# Designing a minibinder for a YgjP-like metallopeptidase domain

The target is a bacterial YgjP-like metallopeptidase domain-containing protein.

Target sequence: MAWALRLRVNPKIIRVQEMRRKWGSCSSSGIVTLALDLMEQDDSFQDYVIVHELLHLRFPTHGKMFKALMTAHVPGWRKHDINR

Starting minibinder: MNKHFKLAKKIYKPVPGEGLEAFKKSIINGFKELKKKGEPVTEEDIKPYFKDNPESYKLFKEALKEAQ

Folding the sequences together gives this model.
Amino acid sequence: MAWALRLRVNPKIIRVQEMRRKWGSCSSSGIVTLALDLMEQDDSFQDYVIVHELLHLRFPTHGKMFKALMTAHVPGWRKHDINR
Amino acid sequence: MNKHFKLAKKIYKPVPGEGLEAFKKSIINGFKELKKKGEPVTEEDIKPYFKDNPESYKLFKEALKEAQ
């Protein structure tokens, strides 16, 4: 399942560009940005970053709702870090 | 976009998919896992995100009830 459909979110724009501090970001206006070199990382880490940013479209903070959905869709997600 | 098509495919590429019931089951499981870790979700955690979406609110409330 494509992640946007699976999580039932609707990003306005997906951008891929150079990012030095984070692997991804999500703006309050619905723009999801992914680091250019994320495509060189393994599939599980790509999924982690994508799900992390897509969930911010609905849950802006890392509160319990964000954590619940991350746990459900990316088991073991706490081992990963969005920061570089 | 052309040279980063692989990442876009993970987001938008249709695959054999999960329906609404599978999404609800995933929410139930996530709520149960947080409860096991001492971080139980409450209705007050859910309410702010669904002010304008009563169908989603109902779905998450039902998932919360089943996760008890």

Every statement about binding here comes from a prediction, with structures and outcomes alike computed rather than measured.

## The first two helices and their connecting loop

What does H4L do in the binder's first helix? Computed binding drops sharply, so the starting design remains the reference, the best design so far. The binder's His4 rests against the target's Val16 and Leu36, while the leucine variant cannot be placed reliably. Although those partners are hydrophobic, histidine's flat ring or its ability to form hydrogen bonds may matter here.

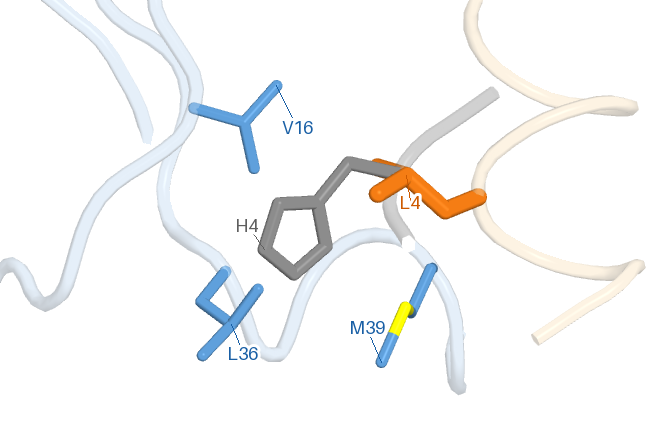
H4L near the target's Val16, Leu36 and Met39, with the old side chain gray, the new one orange and target residues blue. Only one of the repeated predictions is pictured each time, with dashes for its possible hydrogen bonds; the discussion ignores those that don't recur across predictions.

How does P16S fare in the following loop? Predicted binding is about the same, and the change is not kept. Neither proline nor serine holds a lasting contact with the target, which may explain the tolerance. The binder's Lys10 gains a hydrogen bond to the target's Gln46, without evident benefit.

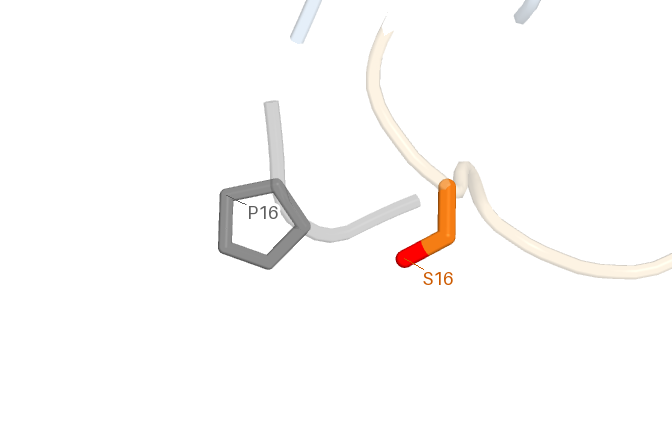
P16S, with the old binder laid onto the new pose and no target residue close enough to draw.

What about L34F, in the second helix? It is expected to hurt badly. The binder's Leu34 lies against the target's Lys64, Lys67 and Ala68, where the lysines' hydrocarbon stems can offer a nonpolar surface. With phenylalanine no dependable complex emerges, suggesting that a broad, rigid ring fits this patch poorly.

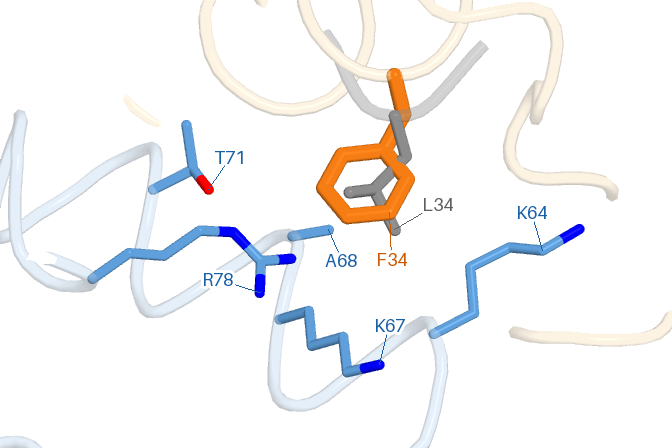
L34F beside the target's Lys64, Lys67, Ala68, Thr71 and Arg78.

What happens with K13Y, in the first loop? Computed binding holds roughly level, and the reference stays. Lysine and tyrosine both form a backbone hydrogen bond with the target's Ala2. That bond uses no side-chain atoms, which is probably why it survives this swap.

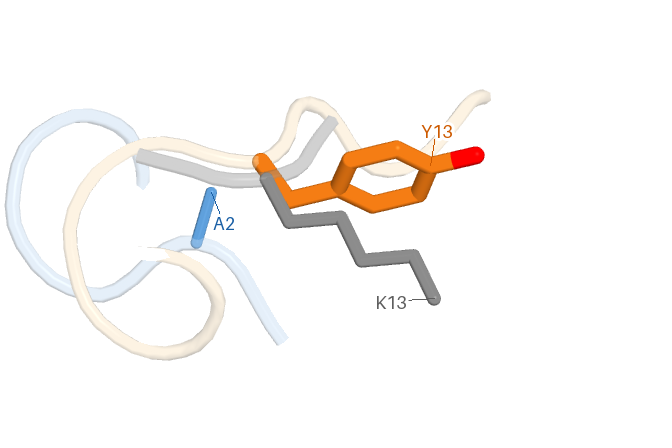
K13Y next to the target's Ala2.

How does I11T/F31W/L34Q, spanning the first two helices, compare? Predicted binding is far weaker, and the binder's position becomes uncertain. In the reference, Ile11 sits against the target's Ile14 and Ile50, Phe31 against the target's Met65 and Ala68, and Leu34 in the patch beside them. Making Ile11 and Leu34 polar while enlarging Phe31 could disturb any of these hydrophobic contacts, and the trial cannot say which.

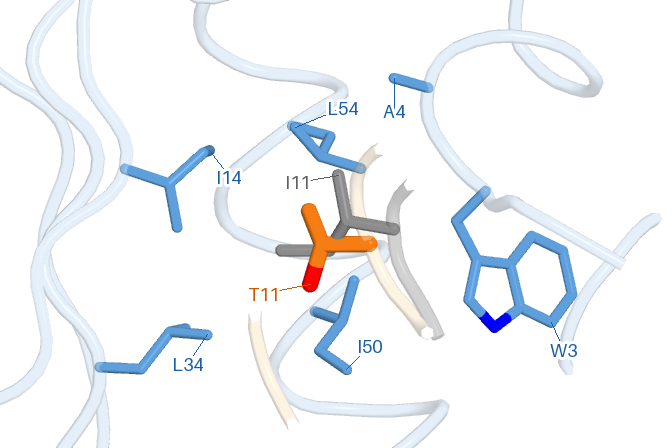
I11T among the target's Trp3, Ala4, Ile14, Ile50 and Leu54.

And I11L on its own? It leaves computed binding essentially unchanged, so isoleucine stays. Leucine still meets the target's Ile14 and Ile50, though its backbone bonds with the target's Ala2 instead of Trp3 and Ala4, and the binder's Tyr12 loses its packing. A hydrophobic side chain of the same size appears sufficient.

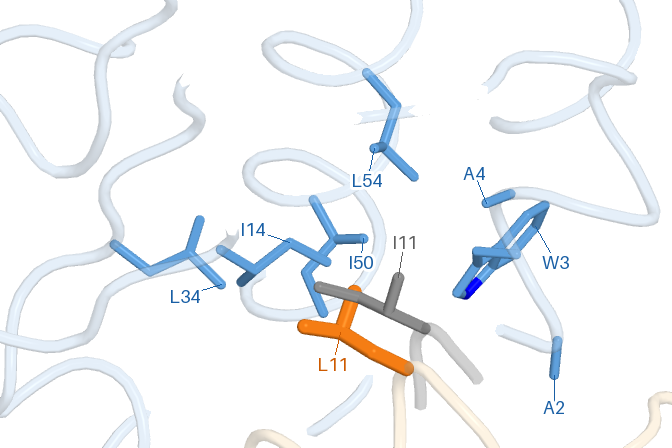
I11L with the target's Ala2, Trp3, Ala4, Ile14 and Ile50.

## Around the second and third helices

What follows from P40A/V41M, in the loop between these helices? Computed binding falls steeply, with no trustworthy placement of the binder. In the reference, the backbone of Pro40 hydrogen-bonds to the target's Lys64, while Val41 only grazes that lysine and the target's Met65. Losing proline's rigidity might loosen the loop, or methionine might crowd it.

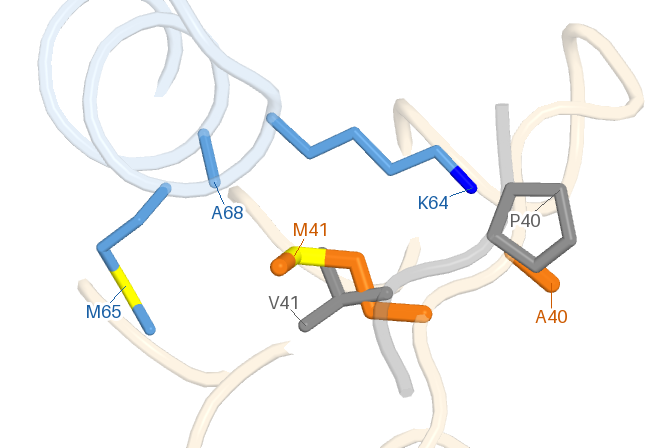
P40A/V41M near the target's Lys64, Met65 and Ala68.

What does F23A do in the second helix? Predicted binding is stronger, and this design becomes the reference. The phenylalanine lay against the target's Leu7 and Arg8, whereas alanine just brushes its Arg6. Elsewhere, the binder's Ser26 switches its hydrogen bond from the target's His73 to Arg6, and the binder's Tyr49 gains packing and a backbone hydrogen bond with the target's Arg58. Removing the ring may let the wider interface settle.

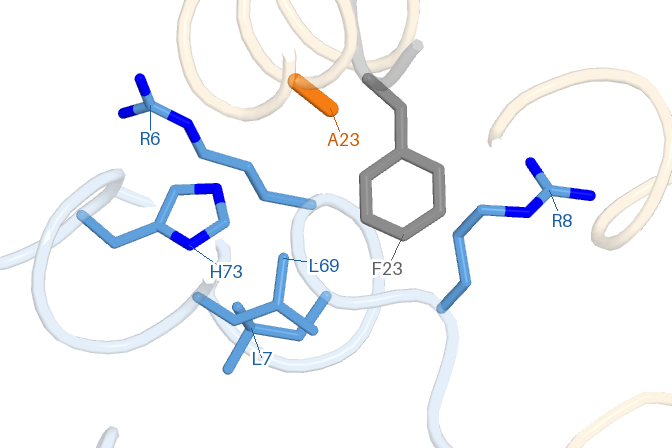
F23A with the target's Arg6, Leu7, Arg8, Leu69 and His73.

How does K6R/F31H/Y49V, spread over the first three helices, turn out? The combination is expected to hurt greatly, and its bound arrangement is unclear. Beforehand, the binder's Lys6 touches the target's Met39, its Phe31 meets the target's Met65 and Ala68, and its Tyr49 covers the target's Arg58, Phe59 and Met65. Histidine is more polar than phenylalanine and valine much shorter than tyrosine, so lost packing around Met65 is plausible, though no change is isolated.

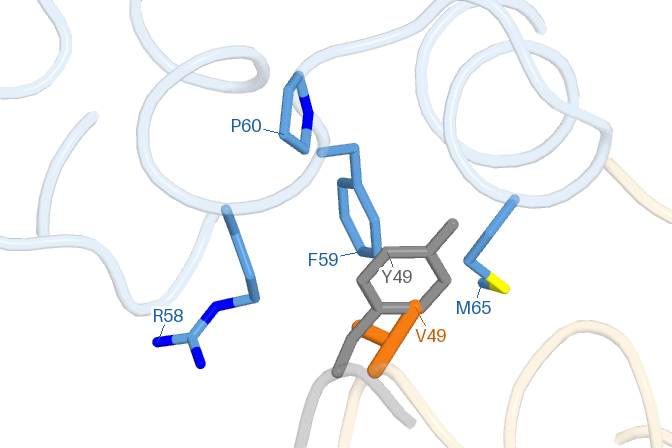
Y49V beside the target's Arg58, Phe59, Pro60 and Met65.

What is the effect of F50Y, just after the third helix? Predicted binding is much weaker. The binder's Phe50 nestles against the target's Arg58 and Phe59, but the tyrosine version finds no convincing fit. Its only addition is a hydroxyl, which may lack room or a hydrogen-bonding partner.

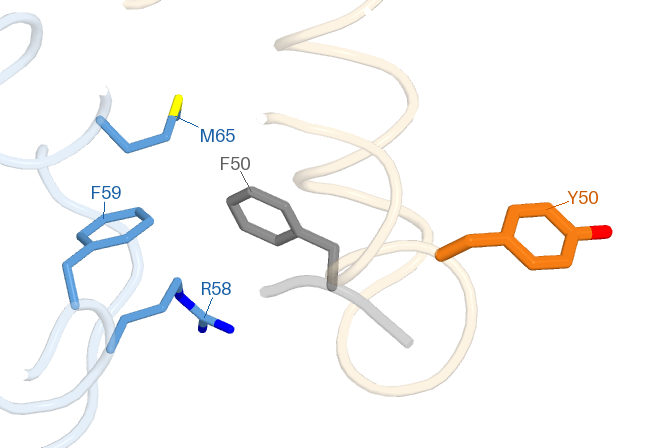
F50Y, with the variant laid onto the earlier design's pose, near the target's Arg58, Phe59 and Met65.

## Facing the target's N-terminal stretch

Back in the first loop, what does K13W bring? Computed binding goes far down, and the complex cannot be modelled with confidence. The binder's Lys13 offers only its backbone bond to the target's Ala2, and tyrosine is tolerated here in the starting design, so the contacts do not explain this result.

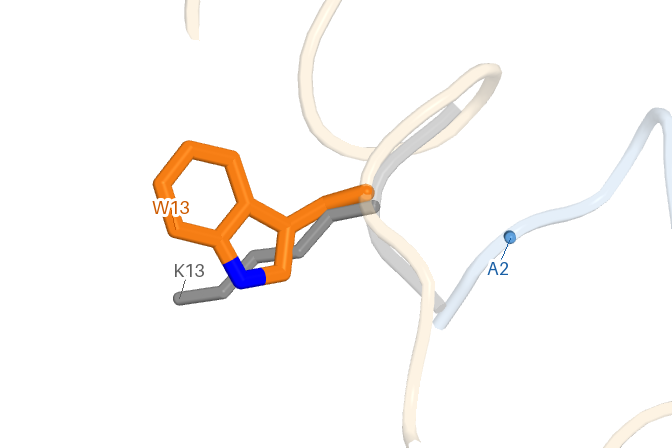
K13W next to the target's Ala2.

How about L59F, in the fourth helix? It is expected to help, and it joins the reference. Leucine hardly reaches the target's Arg8, while phenylalanine lies against it, probably because an aromatic ring offers more surface to arginine's long side chain. The binder's Asp52 also gains a salt bridge with the target's Arg58.

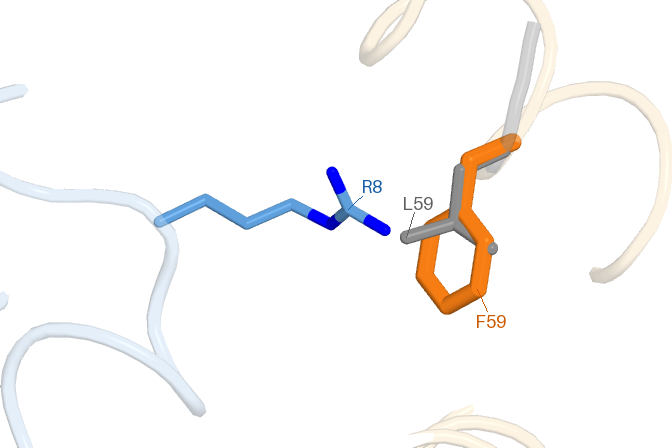
L59F beside the target's Arg8.

What comes of K10L/P14A/G30A, in the first helix, first loop and second helix? Predicted binding weakens severely. The binder's Lys10 forms salt bridges with the target's Asp43 and Asp47, which leucine cannot do. In the variant the binder shifts: Leu10 moves onto the target's Leu34, Leu38 and Met39, Ala14 settles on the target's Ile14 and Ile50, and Ala30 has no stable partner. Losing the charge may have released the first helix from its position, though the other changes could contribute.

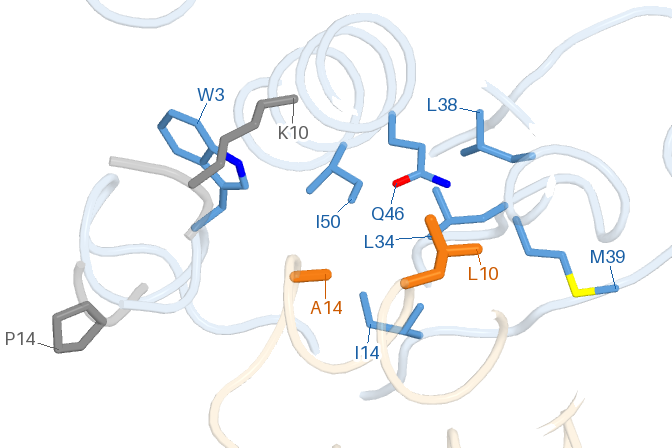
K10L/P14A, with the old binder laid onto the new pose, near the target's Ile14, Leu34, Leu38, Met39 and Ile50.

## Along the target's helix from Lys64 to His73

What does G30A/F31I/N53Y do, in the second helix and the loop before the fourth? Computed binding declines heavily. The binder's Ala30 now meets the target's Ala68, but Ile31 only skims the target's Met65, losing phenylalanine's packing on both. The binder's Tyr53, like the asparagine, scarcely contacts the target's Arg58. Its Ser26, Ile27 and Glu33 lose contacts too, suggesting a less snug second helix.

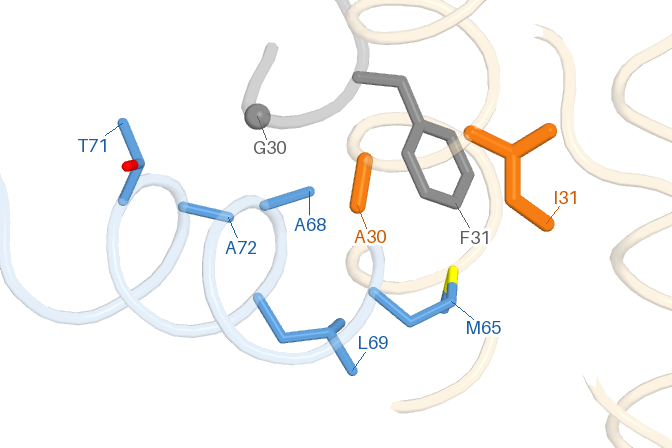
G30A/F31I facing the target's Met65, Ala68, Leu69, Thr71 and Ala72.

How does K13G/L34M fare, in the first loop and second helix? Computed binding goes up, and both changes are carried forward. The binder's Met34 keeps leucine's contacts with the target's Lys64, Lys67 and Ala68, while Gly13, like the lysine it replaces, has little contact. The binder's Tyr12 gains a hydrogen bond to the backbone of the target's Pro11, and its Val15 reaches the target's Leu5. Glycine may relax the loop, or flexible methionine may fit better, but the trial does not separate them.

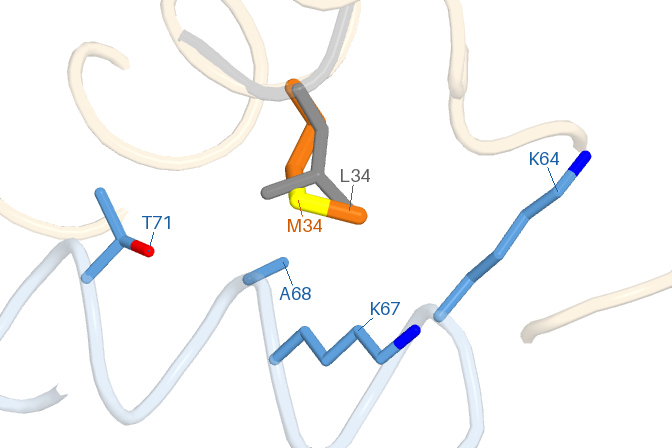
L34M with the target's Lys64, Lys67, Ala68 and Thr71.

And I27V/G30Q/N53D, in the second helix and the loop before the fourth? Predicted binding strengthens, making this the reference. The binder's Val27 keeps the contact with the target's Leu69 but gives up His73. Its Gln30 stretches across the target's Ala68, Thr71 and Ala72, which glycine hardly reached, and its Asp53 forms a salt bridge with the target's Arg58 that neutral asparagine could not. Added surface and complementary charge are both plausible contributors.

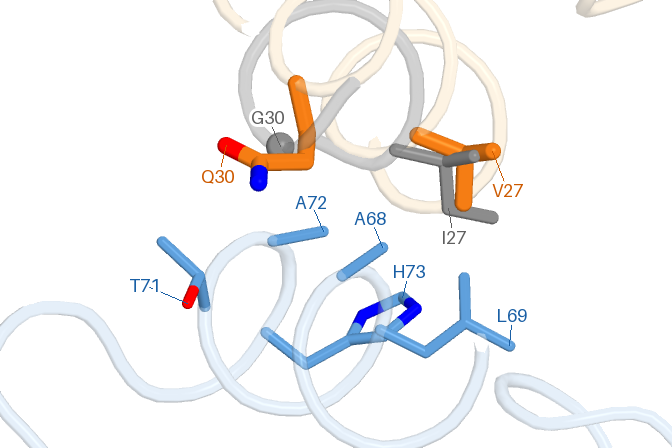
I27V/G30Q along the target's Ala68, Leu69, Thr71, Ala72 and His73.

## Across the first three helices

What happens with Y12Q/A23F/Y49F, one change in each of these helices? Predicted binding is weaker, and the reference stands. The binder's Gln12 still touches the target's Ile14 but loses tyrosine's packing and hydrogen bond at the target's Pro11. Its Phe23 lies against the target's Arg6 and His73, and its Phe49 keeps tyrosine's contacts. The lost Pro11 contacts or the restored bulk at position 23 seem the likelier causes, the latter in keeping with F23A.

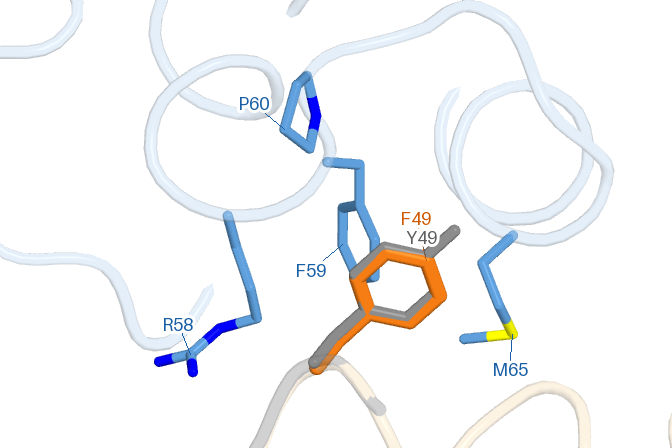
Y49F beside the target's Arg58, Phe59, Pro60 and Met65.

Where does K3W/I11Y/M34D, in the first two helices, lead? Computed binding plunges, and the binder moves on the target. Its Trp3 meets the target's Val16, Leu34 and Met39, where lysine met Leu36 and Met39. Its Tyr11 leaves the target's Ile14 and hydrogen-bonds to Asp47, while its Asp34 loses methionine's hold on the target's Lys64 and Ala68. Larger rings may displace the first helix, and short, charged aspartate seems a poor substitute for nonpolar packing.

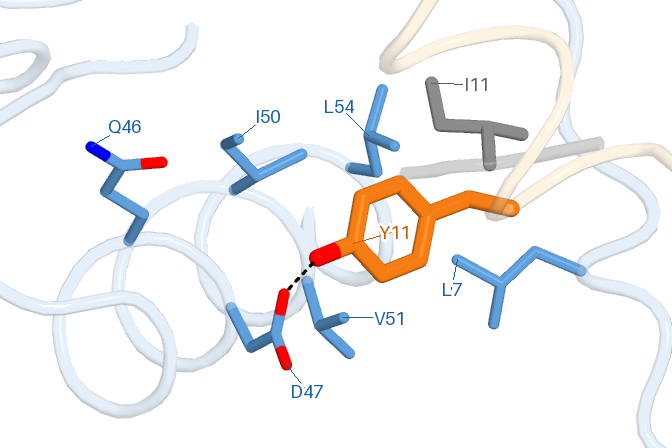
I11Y, with the old binder laid onto the new pose, near the target's Leu7, Asp47, Ile50, Val51 and Leu54.

What does L7F/V27Q/F31R do in the same two helices? It is expected to hurt severely, and no reliable bound structure results. In the reference, Leu7 fits against the target's Val16, Leu34 and Met39, while the binder's Val27 and Phe31 meet the target's Leu69 and Met65, respectively. All these partners are hydrophobic, so added bulk, polarity or charge could each be responsible.

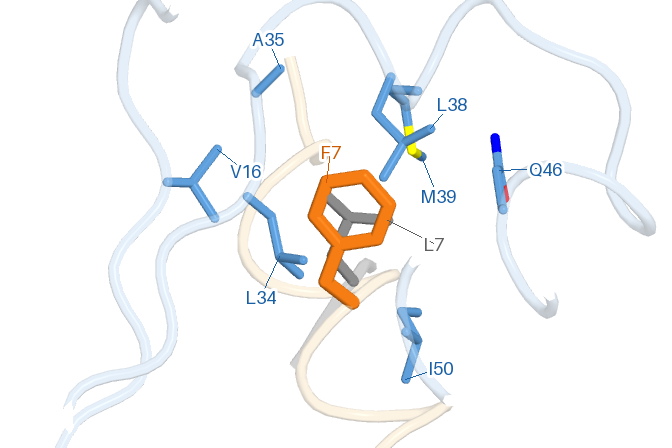
L7F among the target's Val16, Leu34, Leu38, Met39 and Ile50.

## The whole interface

The best design carries K13G/F23A/I27V/G30Q/L34M/N53D/L59F. Its predicted binding is far stronger than the starting design's, and its interface is modelled with confidence.

Final sequence: MNKHFKLAKKIYGPVPGEGLEAAKKSVINQFKEMKKKGEPVTEEDIKPYFKDDPESYKFFKEALKEAQ

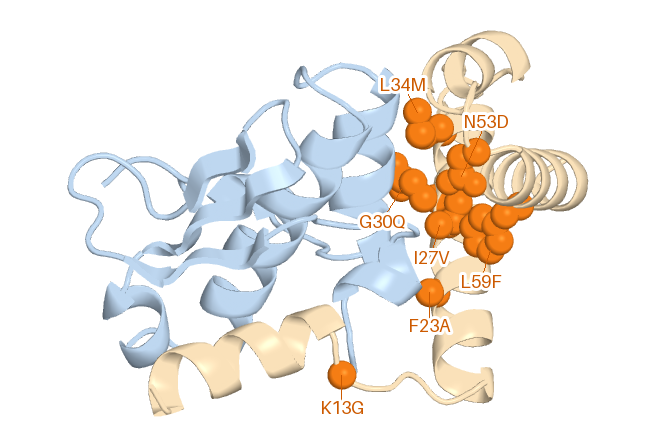
The final complex, with the target pale blue, the binder pale orange and side chains that differ from the start as orange spheres.

The predictions favor a first helix with histidine at position 4 against the target's Val16, and medium-sized aliphatic side chains at 7 and 11 on the target's Ile14, Val16, Leu34, Met39 and Ile50. They also favor keeping lysine at 10 for the target's Asp43 and Asp47, and tyrosine at 12 for its Pro11.

Along the target's helix from Lys64 onward, the preferred binder has valine at 27, glutamine at 30, phenylalanine at 31 and leucine or methionine at 34, followed by an unaltered Pro40 and Val41. Around the target's Arg58, it offers an aromatic ring at 49, phenylalanine at 50 and a negative charge at 53. Alanine at 23, near the target's Arg6, and phenylalanine at 59, on the target's Arg8, are each expected to help on their own.

Single changes argue against leucine at binder position 4, tryptophan at 13, phenylalanine at 34 and tyrosine at 50. More tentatively, since the changes come in groups, the predictions disfavor large rings at 7 and 11, removing the charge at 10, replacing the phenylalanine at 31, and polar side chains at 11 or 34.